The target is a DUF5615 domain-containing protein.

Target sequence: MRLLLDEMLSRSIAEGLRRRGHDAIALTEDPSWVSLGDAEVLDLARTERRALVTNNVADFRALHLQATEPSAAGHFGIIFLSSRRRRRKSDTGPIIKALEEMLATHAQDDALANSEAWL

Starting nanobody, numbered sequentially rather than by an antibody scheme: QVQLQESGGGLVQPGGSLRLSCAASGDIRSIYEAGWYRQAPGHQRELVAVKTSDGSTDYTESVKGRFTISRDNARKMVYLQMNSLKPEDTAVYYCNALLRLPSPVALILRNYWGQGTQVTVSS

Predicted structure:
């Protein structure tokens, strides 16, 4: 499973996952992805075949439901982080560990297709 | 293999009643949220009834007091009891659900749609 981290998450999470051999990238690592709206971010994740990692529950849960309507394009997963995992950048270790357990358990690129997951 | 299957549609006279059923099957833990939608020819699909994860229900105005959504968690079933049916209720009715999938590490919810069941109320 390949990950895209939204702009509110520290890029050090993606860097840490990559050091552990996982395919993860943050929106903040590519200048061409600056100022994307939430729908554009989910569409980018879909075209890149990545599960989106976010703490923005309200906006992305609505987009999840829209994207999984019968005629819609779908997505490769949305992983919501709990409020206690939304600490500042110094708390990236526990997030990296939780994501690594998810990646180990659900290894295929489409393991979370059209799904929301809560960590 | 995970799927939703509707049943209970058919032809009924105005004022009649029908009970729609939706069975969730496959490797799932539970129904997390469920709802019913309908689509008449030439119209967009519209929400009819929803039962949210906290047990709250909501209905579109035109069916309030006539339709009741319910579910049986043990049997993984969702129901729509439709009373006092009118010709304007004629549509294909679709079950929609967020189903909880098995995971040792996360709450995983996937959105599913049934194939639809025809309800026809003849005037």
């Amino acid at each position: 499973m390949r990950l895209l981290l939204d702009e509110m998450l520290s890029r050090s999470i993606a860097e840490g996952l990559r050091r552990r051999g996982h395919d993860a990238i943050a929106l903040t690592e590519d200048p061409s992805w600056v100022s994307l709206g939430d729908a554009e971010v989910l569409d980018l994740a879909r075209t890149e075949r990545r599960a989106l990692v976010t703490n923005n529950v309200a906006d992305f849960r609505a987009l999840h439901l829209q994207a999984t309507e019968p005629s819609a394009a779908g997505h490769f997963g949305i992983i919501f982080l709990s409020s206690r995992r939304r600490r500042r950048k110094s708390d990236t270790g526990p997030i990296i560990k939780a994501l690594e357990e998810m990646l180990a358990t659900h290894a295929q690129d489409d393991a979370l297709a059209n799904s929301e997951a809560w960590l | 293999q995970v799927q939703l299957q509707e049943s209970g549609g058919g032809l009924v006279q105005p004022g009649g009643s029908l009970r729609l059923s939706c069975a969730a099957s496959g490797d799932i833990r539970s129904i997390y949220e469920a709802g019913w939608y309908r689509q008449a020819p030439g119209h967009q699909r519209e929400l009819v009834a929803v039962k949210t994860s906290d047990g709250s229900t909501d209905y579109t105005e035109s069916v309030k007091g006539r339709f009741t959504i319910s579910r049986d968690n043990a049997r993984k079933m969702v129901y729509l009891q439709m009373n006092s049916l009118k010709p304007e209720d004629t549509a294909v009715y679709y079950c929609n659900a967020l189903l909880r999938l098995p995971s040792p590490v996360a709450l995983i919810l996937r959105n599913y749609w049934g194939q639809g069941t025809q309800v026809t109320v003849s005037s």

The structures and binding effects described here, however plausible, are computed rather than measured.

Given V105I+L107F, the variant is expected to fall far short of the starting design, our initial template, in binding the target. Both positions lie in the binder's CDR3. Val105 rests against Met102 and Thr105 on a target helix, while Leu107 pairs its backbone with Trp118 on a target strand and packs against that residue. The variant cannot be placed on the target with confidence. Both new side chains are larger, so crowding is possible, but their effects cannot be separated.

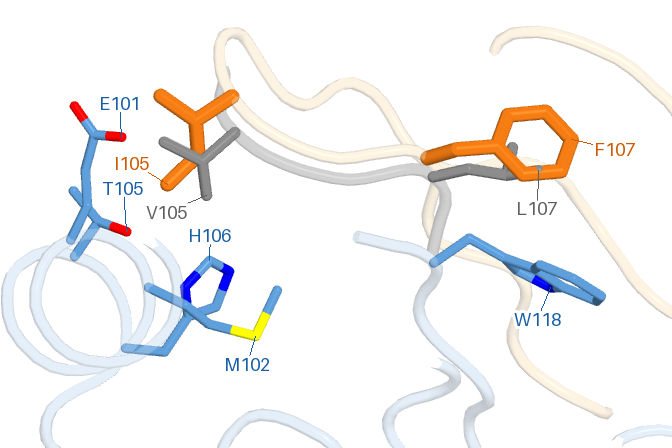
V105I+L107F, with old side chains in gray, new ones in orange, and target Glu101, Met102, Thr105, His106 and Trp118 in blue. Each close-up shows one of several predicted models, with close polar atoms joined by dashes; some don't hold up in repeat predictions, and the text doesn't count them.

P104S likely makes the nanobody a looser binder than the template. Pro104 in CDR3 leans on target Thr105, and with serine there no reliable binding mode emerges. Proline offers a nonpolar ring and restricts the backbone, so the substitution may cost both a small contact and some of the loop's shape.

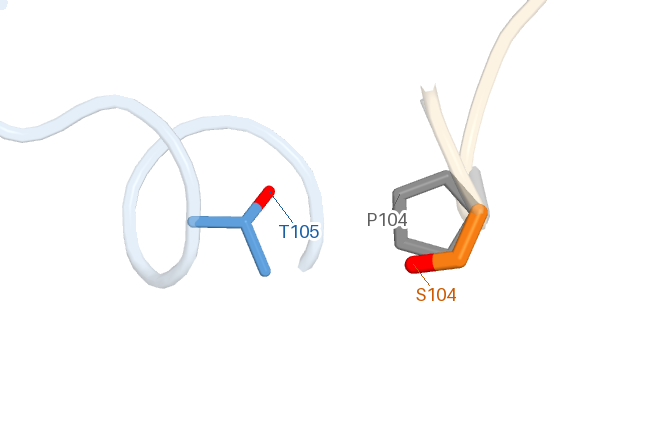
P104S beside target Thr105.

If the binder is given Y32V+I108Q, it will likely bind the target much worse than the template does. Tyr32 in CDR1 only grazes target Arg61, whereas Ile108 in CDR3 sits against target His106 and Leu112. The variant has no dependable pose. I suspect the polar glutamine suits that partly hydrophobic patch poorly, though losing the tyrosine could matter too.

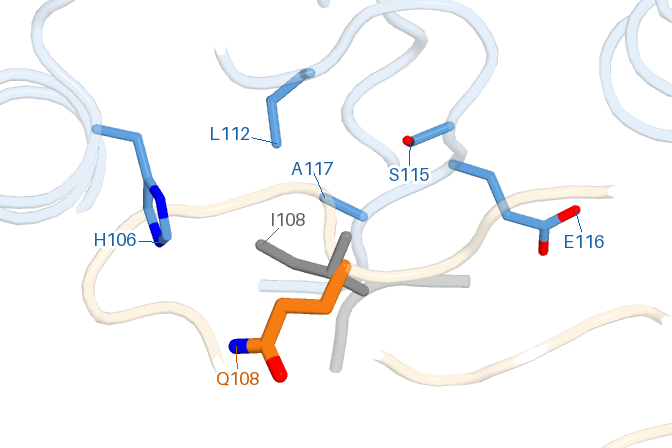
I108Q laid onto the template's pose, with target His106, Leu112, Ser115, Glu116 and Ala117.

The predicted change in binding for V105H+L109S is a large decrease. Histidine puts a bigger, more polar group where the binder's Val105 meets target Met102 and Thr105. Serine removes most of the side chain of Leu109, a CDR3 residue that both packs against target Glu116 and hydrogen-bonds to it, backbone to backbone. Either change could spoil the packing, and the modelled complex is too uncertain to say which does.

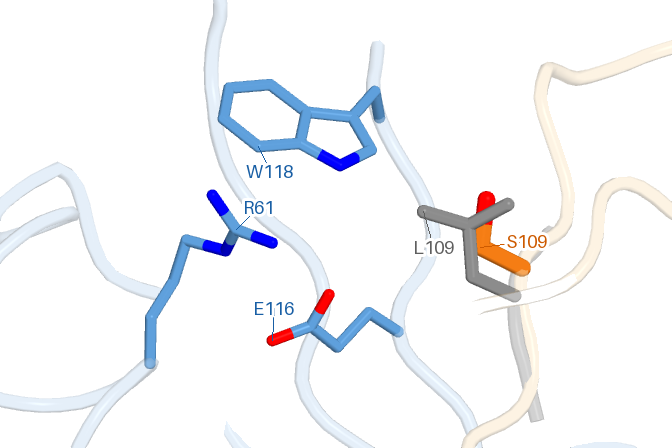
L109S with target Arg61, Glu116 and Trp118.

Given I108Q+R110N, the variant is expected to bind far less well than the template. The binder's Arg110, in CDR3, hydrogen-bonds to the backbone of target Ala111 and Ala113 and to Ser115, lying along Asn114 and Ser115 as it does so. Asparagine is probably too short to reproduce that network, and glutamine again replaces the nonpolar contact with target His106 and Leu112. No convincing pose is found.

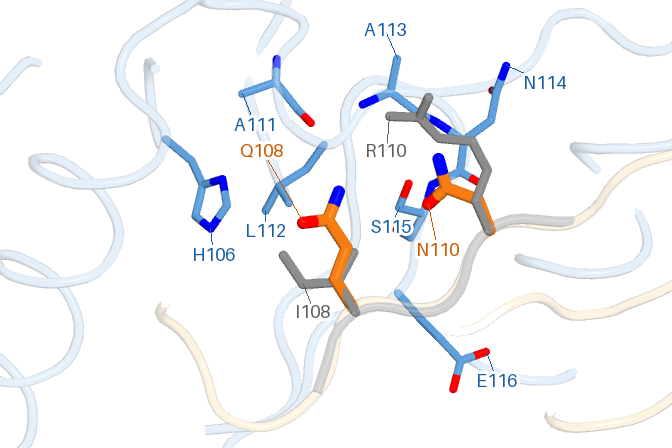
I108Q+R110N laid onto the template's pose, with target His106 and the stretch from Ala111 to Glu116.

R110Y likely makes the nanobody a much looser binder than the template. This substitution alone is enough to leave the binding mode unresolved. A rigid aromatic ring presumably cannot follow arginine's path along target Asn114 and Ser115, or offer the same hydrogen bonds to the backbone of the target loop.

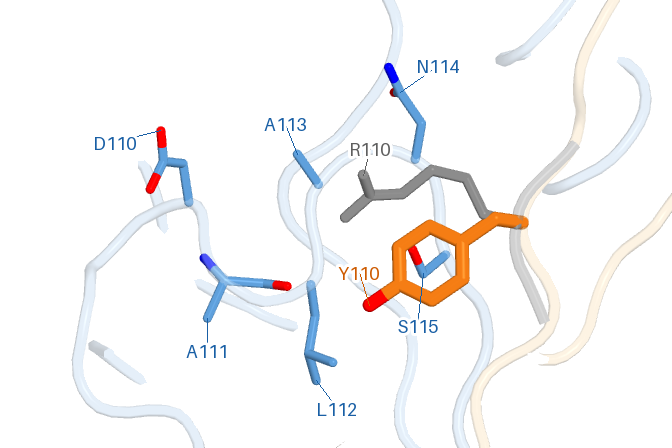
R110Y laid onto the template's pose, with target residues Asp110 to Ser115.

If the binder is given L98E+L107T, it will likely bind the target better. In CDR3, Leu98 had packed against Leu65 on a target helix, and Glu98 instead hydrogen-bonds to the neighboring His64, although its charge comes close to the like charge of target Glu116. The binder's Thr107 keeps the backbone bond to target Trp118 but gives up leucine's packing. The new hydrogen bond may outweigh the repulsion, or leucine may simply be a poor fit at 107. This variant becomes the template.

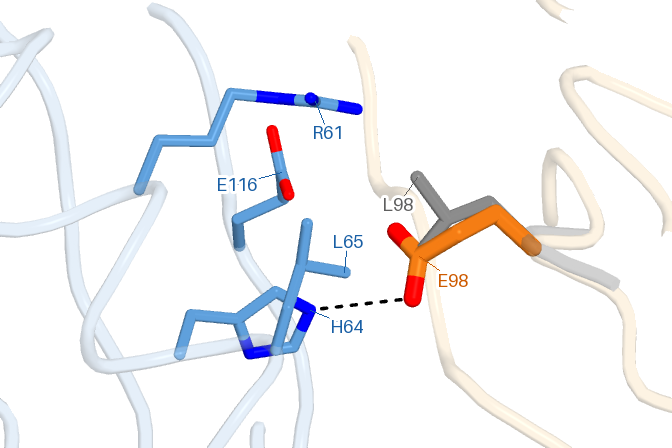
L98E among target Arg61, His64, Leu65 and Glu116.

For L109Q, the computed effect on binding is a large decrease relative to the new template. The binder's Leu109 lay against target Glu116, and with glutamine the nanobody finds no well-defined position. Glutamine could in principle make the same backbone hydrogen bond, which suggests that leucine's nonpolar side chain matters, even beside a charged residue.

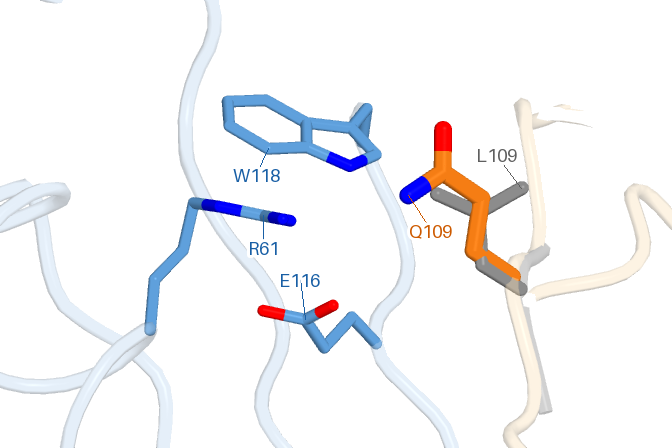
L109Q with target Arg61, Glu116 and Trp118.

Given P104T+V105N, the variant is expected to fall well short of the template in binding. The binder's Pro104 and Val105 together cover target Met102 and Thr105, and their replacements yield no trustworthy complex. Both substitutions add polar groups that would have to shed water to occupy this patch, a plausible cost on top of losing proline's rigidity.

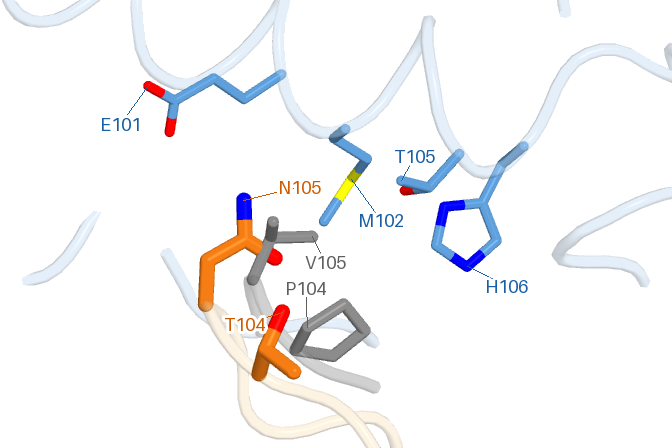
P104T+V105N with target Glu101, Met102, Thr105 and His106.

S103A+T107I likely loosens binding greatly relative to the template. Ser103 in CDR3 hydrogen-bonds to target His106, and alanine has no hydroxyl to offer. Isoleucine adds nonpolar bulk where the binder's Thr107 pairs with the backbone of target Trp118. The variant's placement is uncertain, so although the serine's hydrogen bond is a natural suspect, neither substitution can be singled out.

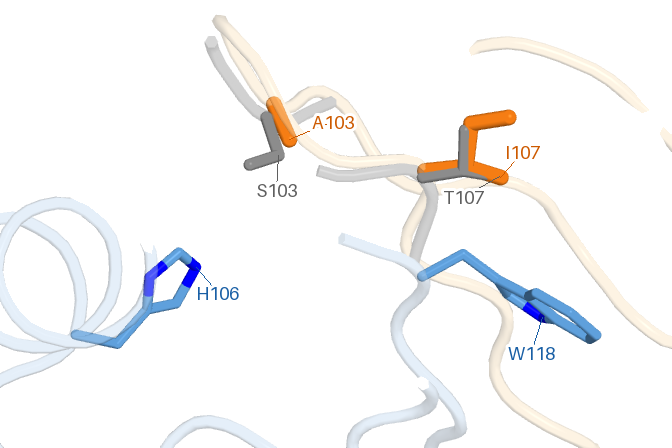
S103A+T107I with target His106 and Trp118.

If the binder is given E98F+R110T, it will likely bind the target much worse. Its Phe98 packs against target Arg61, His64, Leu65 and Glu116, removing the charge repulsion but also the hydrogen bond to His64. Its Thr110 still hydrogen-bonds to target Ser115, but lacks arginine's packing there and its bonds to the backbone of Ala111 and Ala113. Broader packing at 98 apparently does not make up for what the pair gives away.

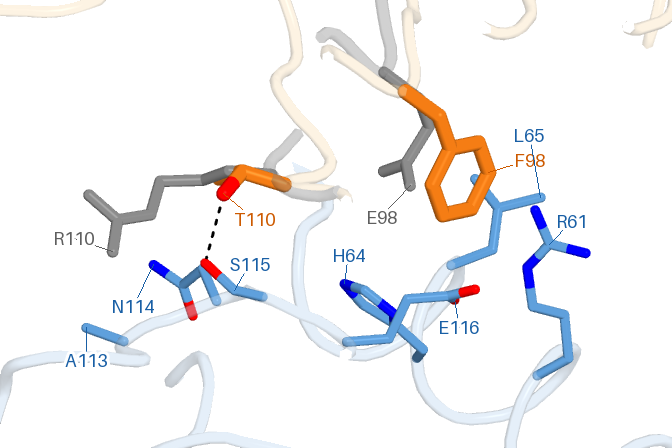
E98F+R110T with target Arg61, His64, Leu65 and Ala113 to Glu116.

The predicted change in binding for T107M+R110S is an increase. The binder's Met107 keeps the backbone bond to target Trp118 and adds packing that threonine lacked, and a flexible, sulfur-containing side chain often sits well on an aromatic ring. The binder's Ser110 retains only the hydrogen bond to target Ser115. Arginine's wider network is therefore dispensable in this setting, though I cannot tell whether serine helps or is merely tolerated. Both substitutions pass into the template.

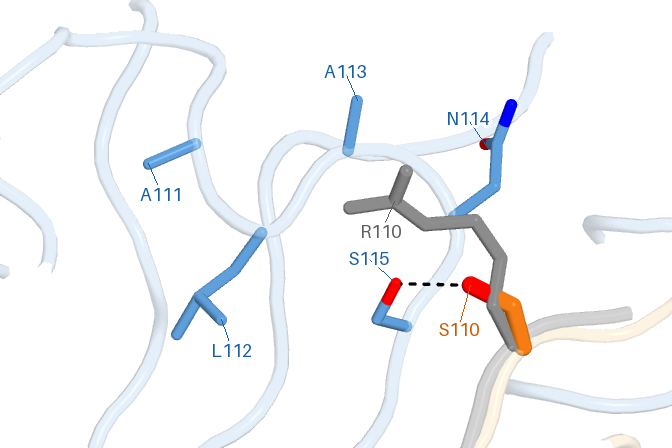
R110S beside target residues Ala111 to Ser115.

Given L101F, the variant is expected to surpass the template in binding the target. Neither leucine nor phenylalanine at this CDR3 position makes a persistent contact with the target. Meanwhile the binder's framework loses some: Arg45 no longer touches target Pro70, and Trp113 gives up its hydrogen bond to the backbone of target Thr68 and its packing against Glu69. The contacts do not explain the gain, and an effect on the loop's own conformation is only a guess. Phe101 is carried forward.

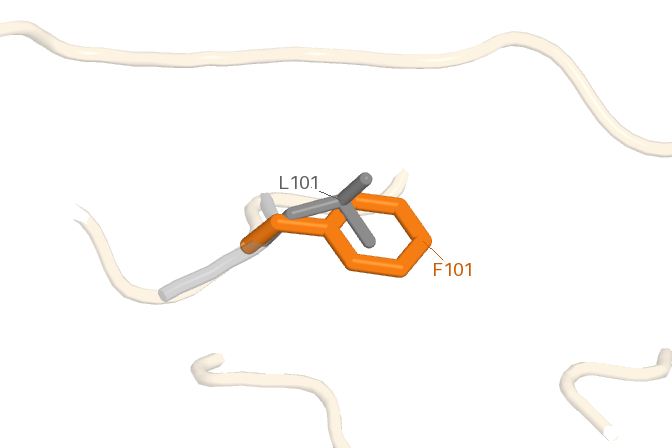
L101F, with no target residue near enough to be drawn.

L109G likely makes the nanobody a far looser binder than the template. Gly109 still forms the backbone bond to target Glu116, but leucine's packing is gone. The effects spread, as binder Glu98, Ser103 and Pro104 lose their respective interactions with target His64, His106 and Thr105. Binder Arg45 now touches target Glu69, and binder Arg100 meets target Trp118 while approaching the like charge of Arg61. I read this as the leucine helping to seat the whole loop, which backbone pairing alone seems unable to do.

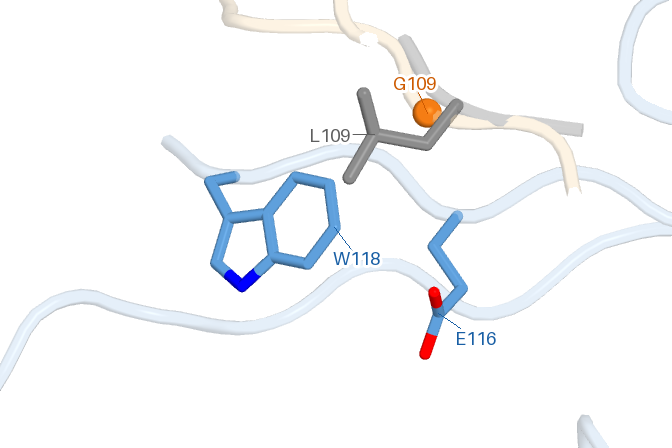
L109G with target Glu116 and Trp118.

If the binder is given M107L, it will likely bind the target much worse. This restores the starting residue, which makes the same kinds of contact as methionine, a backbone bond and packing with target Trp118. Binder Ser110 even gains packing against target Ser115. The contacts offer no reason for the drop, but the single substitution does show that the predictions prefer methionine to leucine here, perhaps because an unbranched chain adapts better to the ring.

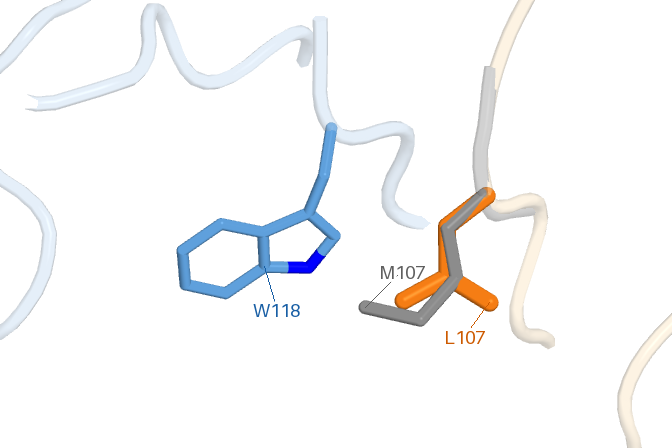
M107L beside target Trp118.

For E98S+L109H, the modelled effect on binding is a large decrease. In the template, binder Glu98 hydrogen-bonds to target His64 and rests on Leu65, and serine is probably too short to do both. Histidine sets a polar ring where binder Leu109 met target Glu116. No credible pose results. This agrees with the sensitivity of position 109, but says little about Ser98 on its own.

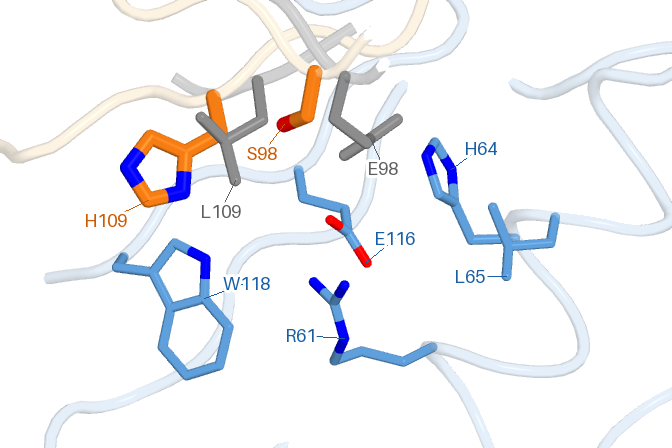
E98S+L109H with target Arg61, His64, Leu65, Glu116 and Trp118.

Given S103N+L109V, the variant is expected to fall far below the template in binding, and its position on the target is unresolved. Asparagine can form hydrogen bonds, but may not meet target His106 with the geometry of binder Ser103. Valine keeps position 109 hydrophobic, yet it is shorter and branches nearer the backbone, so it may miss leucine's contact with target Glu116. Either could be responsible.

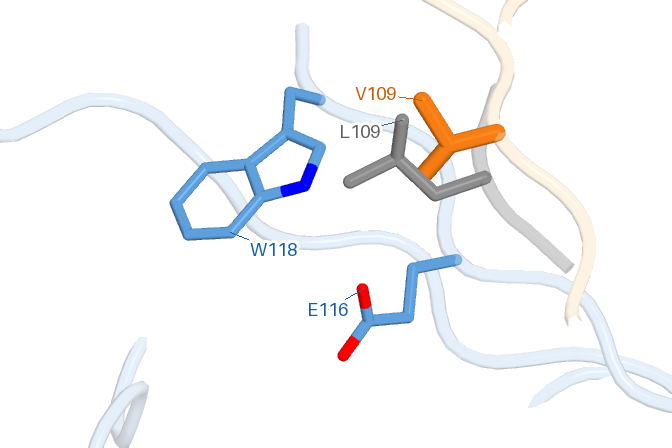
L109V with target Glu116 and Trp118.

V105I+L109M likely makes the nanobody a looser binder than the template. The binder's Ile105 touches target Glu101 and Met102, where valine touched Met102 and Thr105. Its Met109 keeps both interactions with target Glu116 and also reaches Trp118. However, binder Ser103 and Ile108 lose their hold on target His106, and Pro104 comes away from target Thr105. These conservative substitutions seem between them to nudge the loop out of place on the helix, and the template stays as it is.

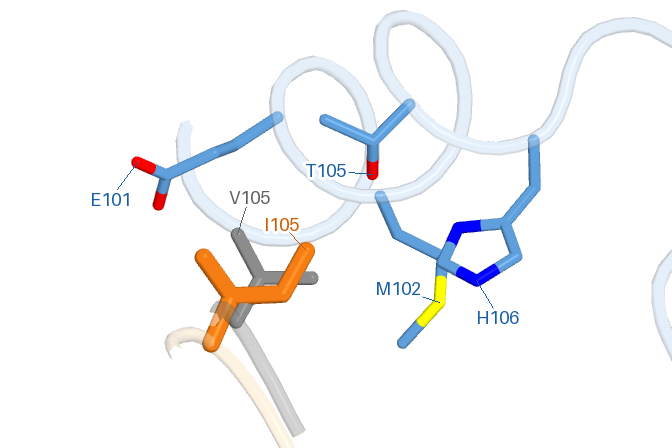
V105I with target Glu101, Met102, Thr105 and His106.

The best design overall carries L98E+L101F+L107M+R110S relative to the start. It is predicted to bind far better than the starting nanobody, with moderate confidence in the modelled interface.

Final sequence: QVQLQESGGGLVQPGGSLRLSCAASGDIRSIYEAGWYRQAPGHQRELVAVKTSDGSTDYTESVKGRFTISRDNARKMVYLQMNSLKPEDTAVYYCNAELRFPSPVAMILSNYWGQGTQVTVSS

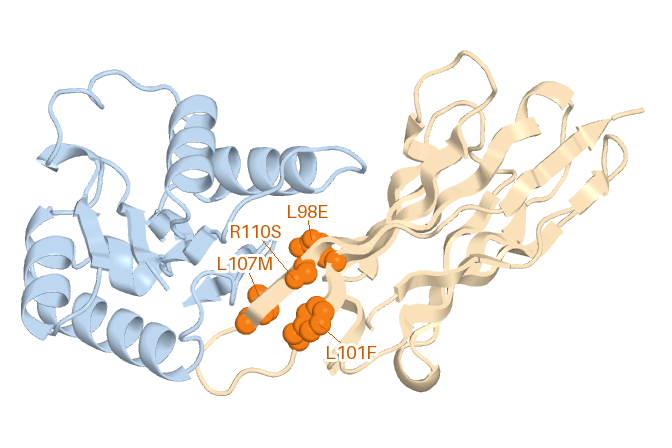
The whole final complex, with the target in pale blue, the binder in pale orange and the side chains that differ from the start as orange spheres.

Against this target, the predictions favor a CDR3 that pairs with the target's strand, using the backbone of binder positions 107 and 109 to meet target Trp118 and Glu116. The side chains there matter as well. Methionine is preferred to leucine at 107, while leucine is the choice at 109, where glycine and glutamine each do badly alone and every paired replacement also falls short. Between them, binder Ile108 supplies a nonpolar contact with target His106 and Leu112. The favored design also keeps binder Ser103 hydrogen-bonded to target His106, and the compact, nonpolar Pro104 and Val105 against the helix bearing target Met102 and Thr105.

Around that core, the predictions favor glutamate at binder position 98, reaching target His64, and serine at 110, bonding to target Ser115, though neither is tested in isolation. Phenylalanine is favored at 101 without any lasting target contact. Binder Glu33 forms a salt bridge with target Arg61, and binder Asn111 and Trp113 rest on target Thr68 and Pro70, but these positions are never varied. The things to avoid are tyrosine at 110, loss of Pro104 or Leu109 and, on the weaker evidence of paired substitutions, replacement of Ser103, extra bulk or polarity at 105, and a polar side chain at 108.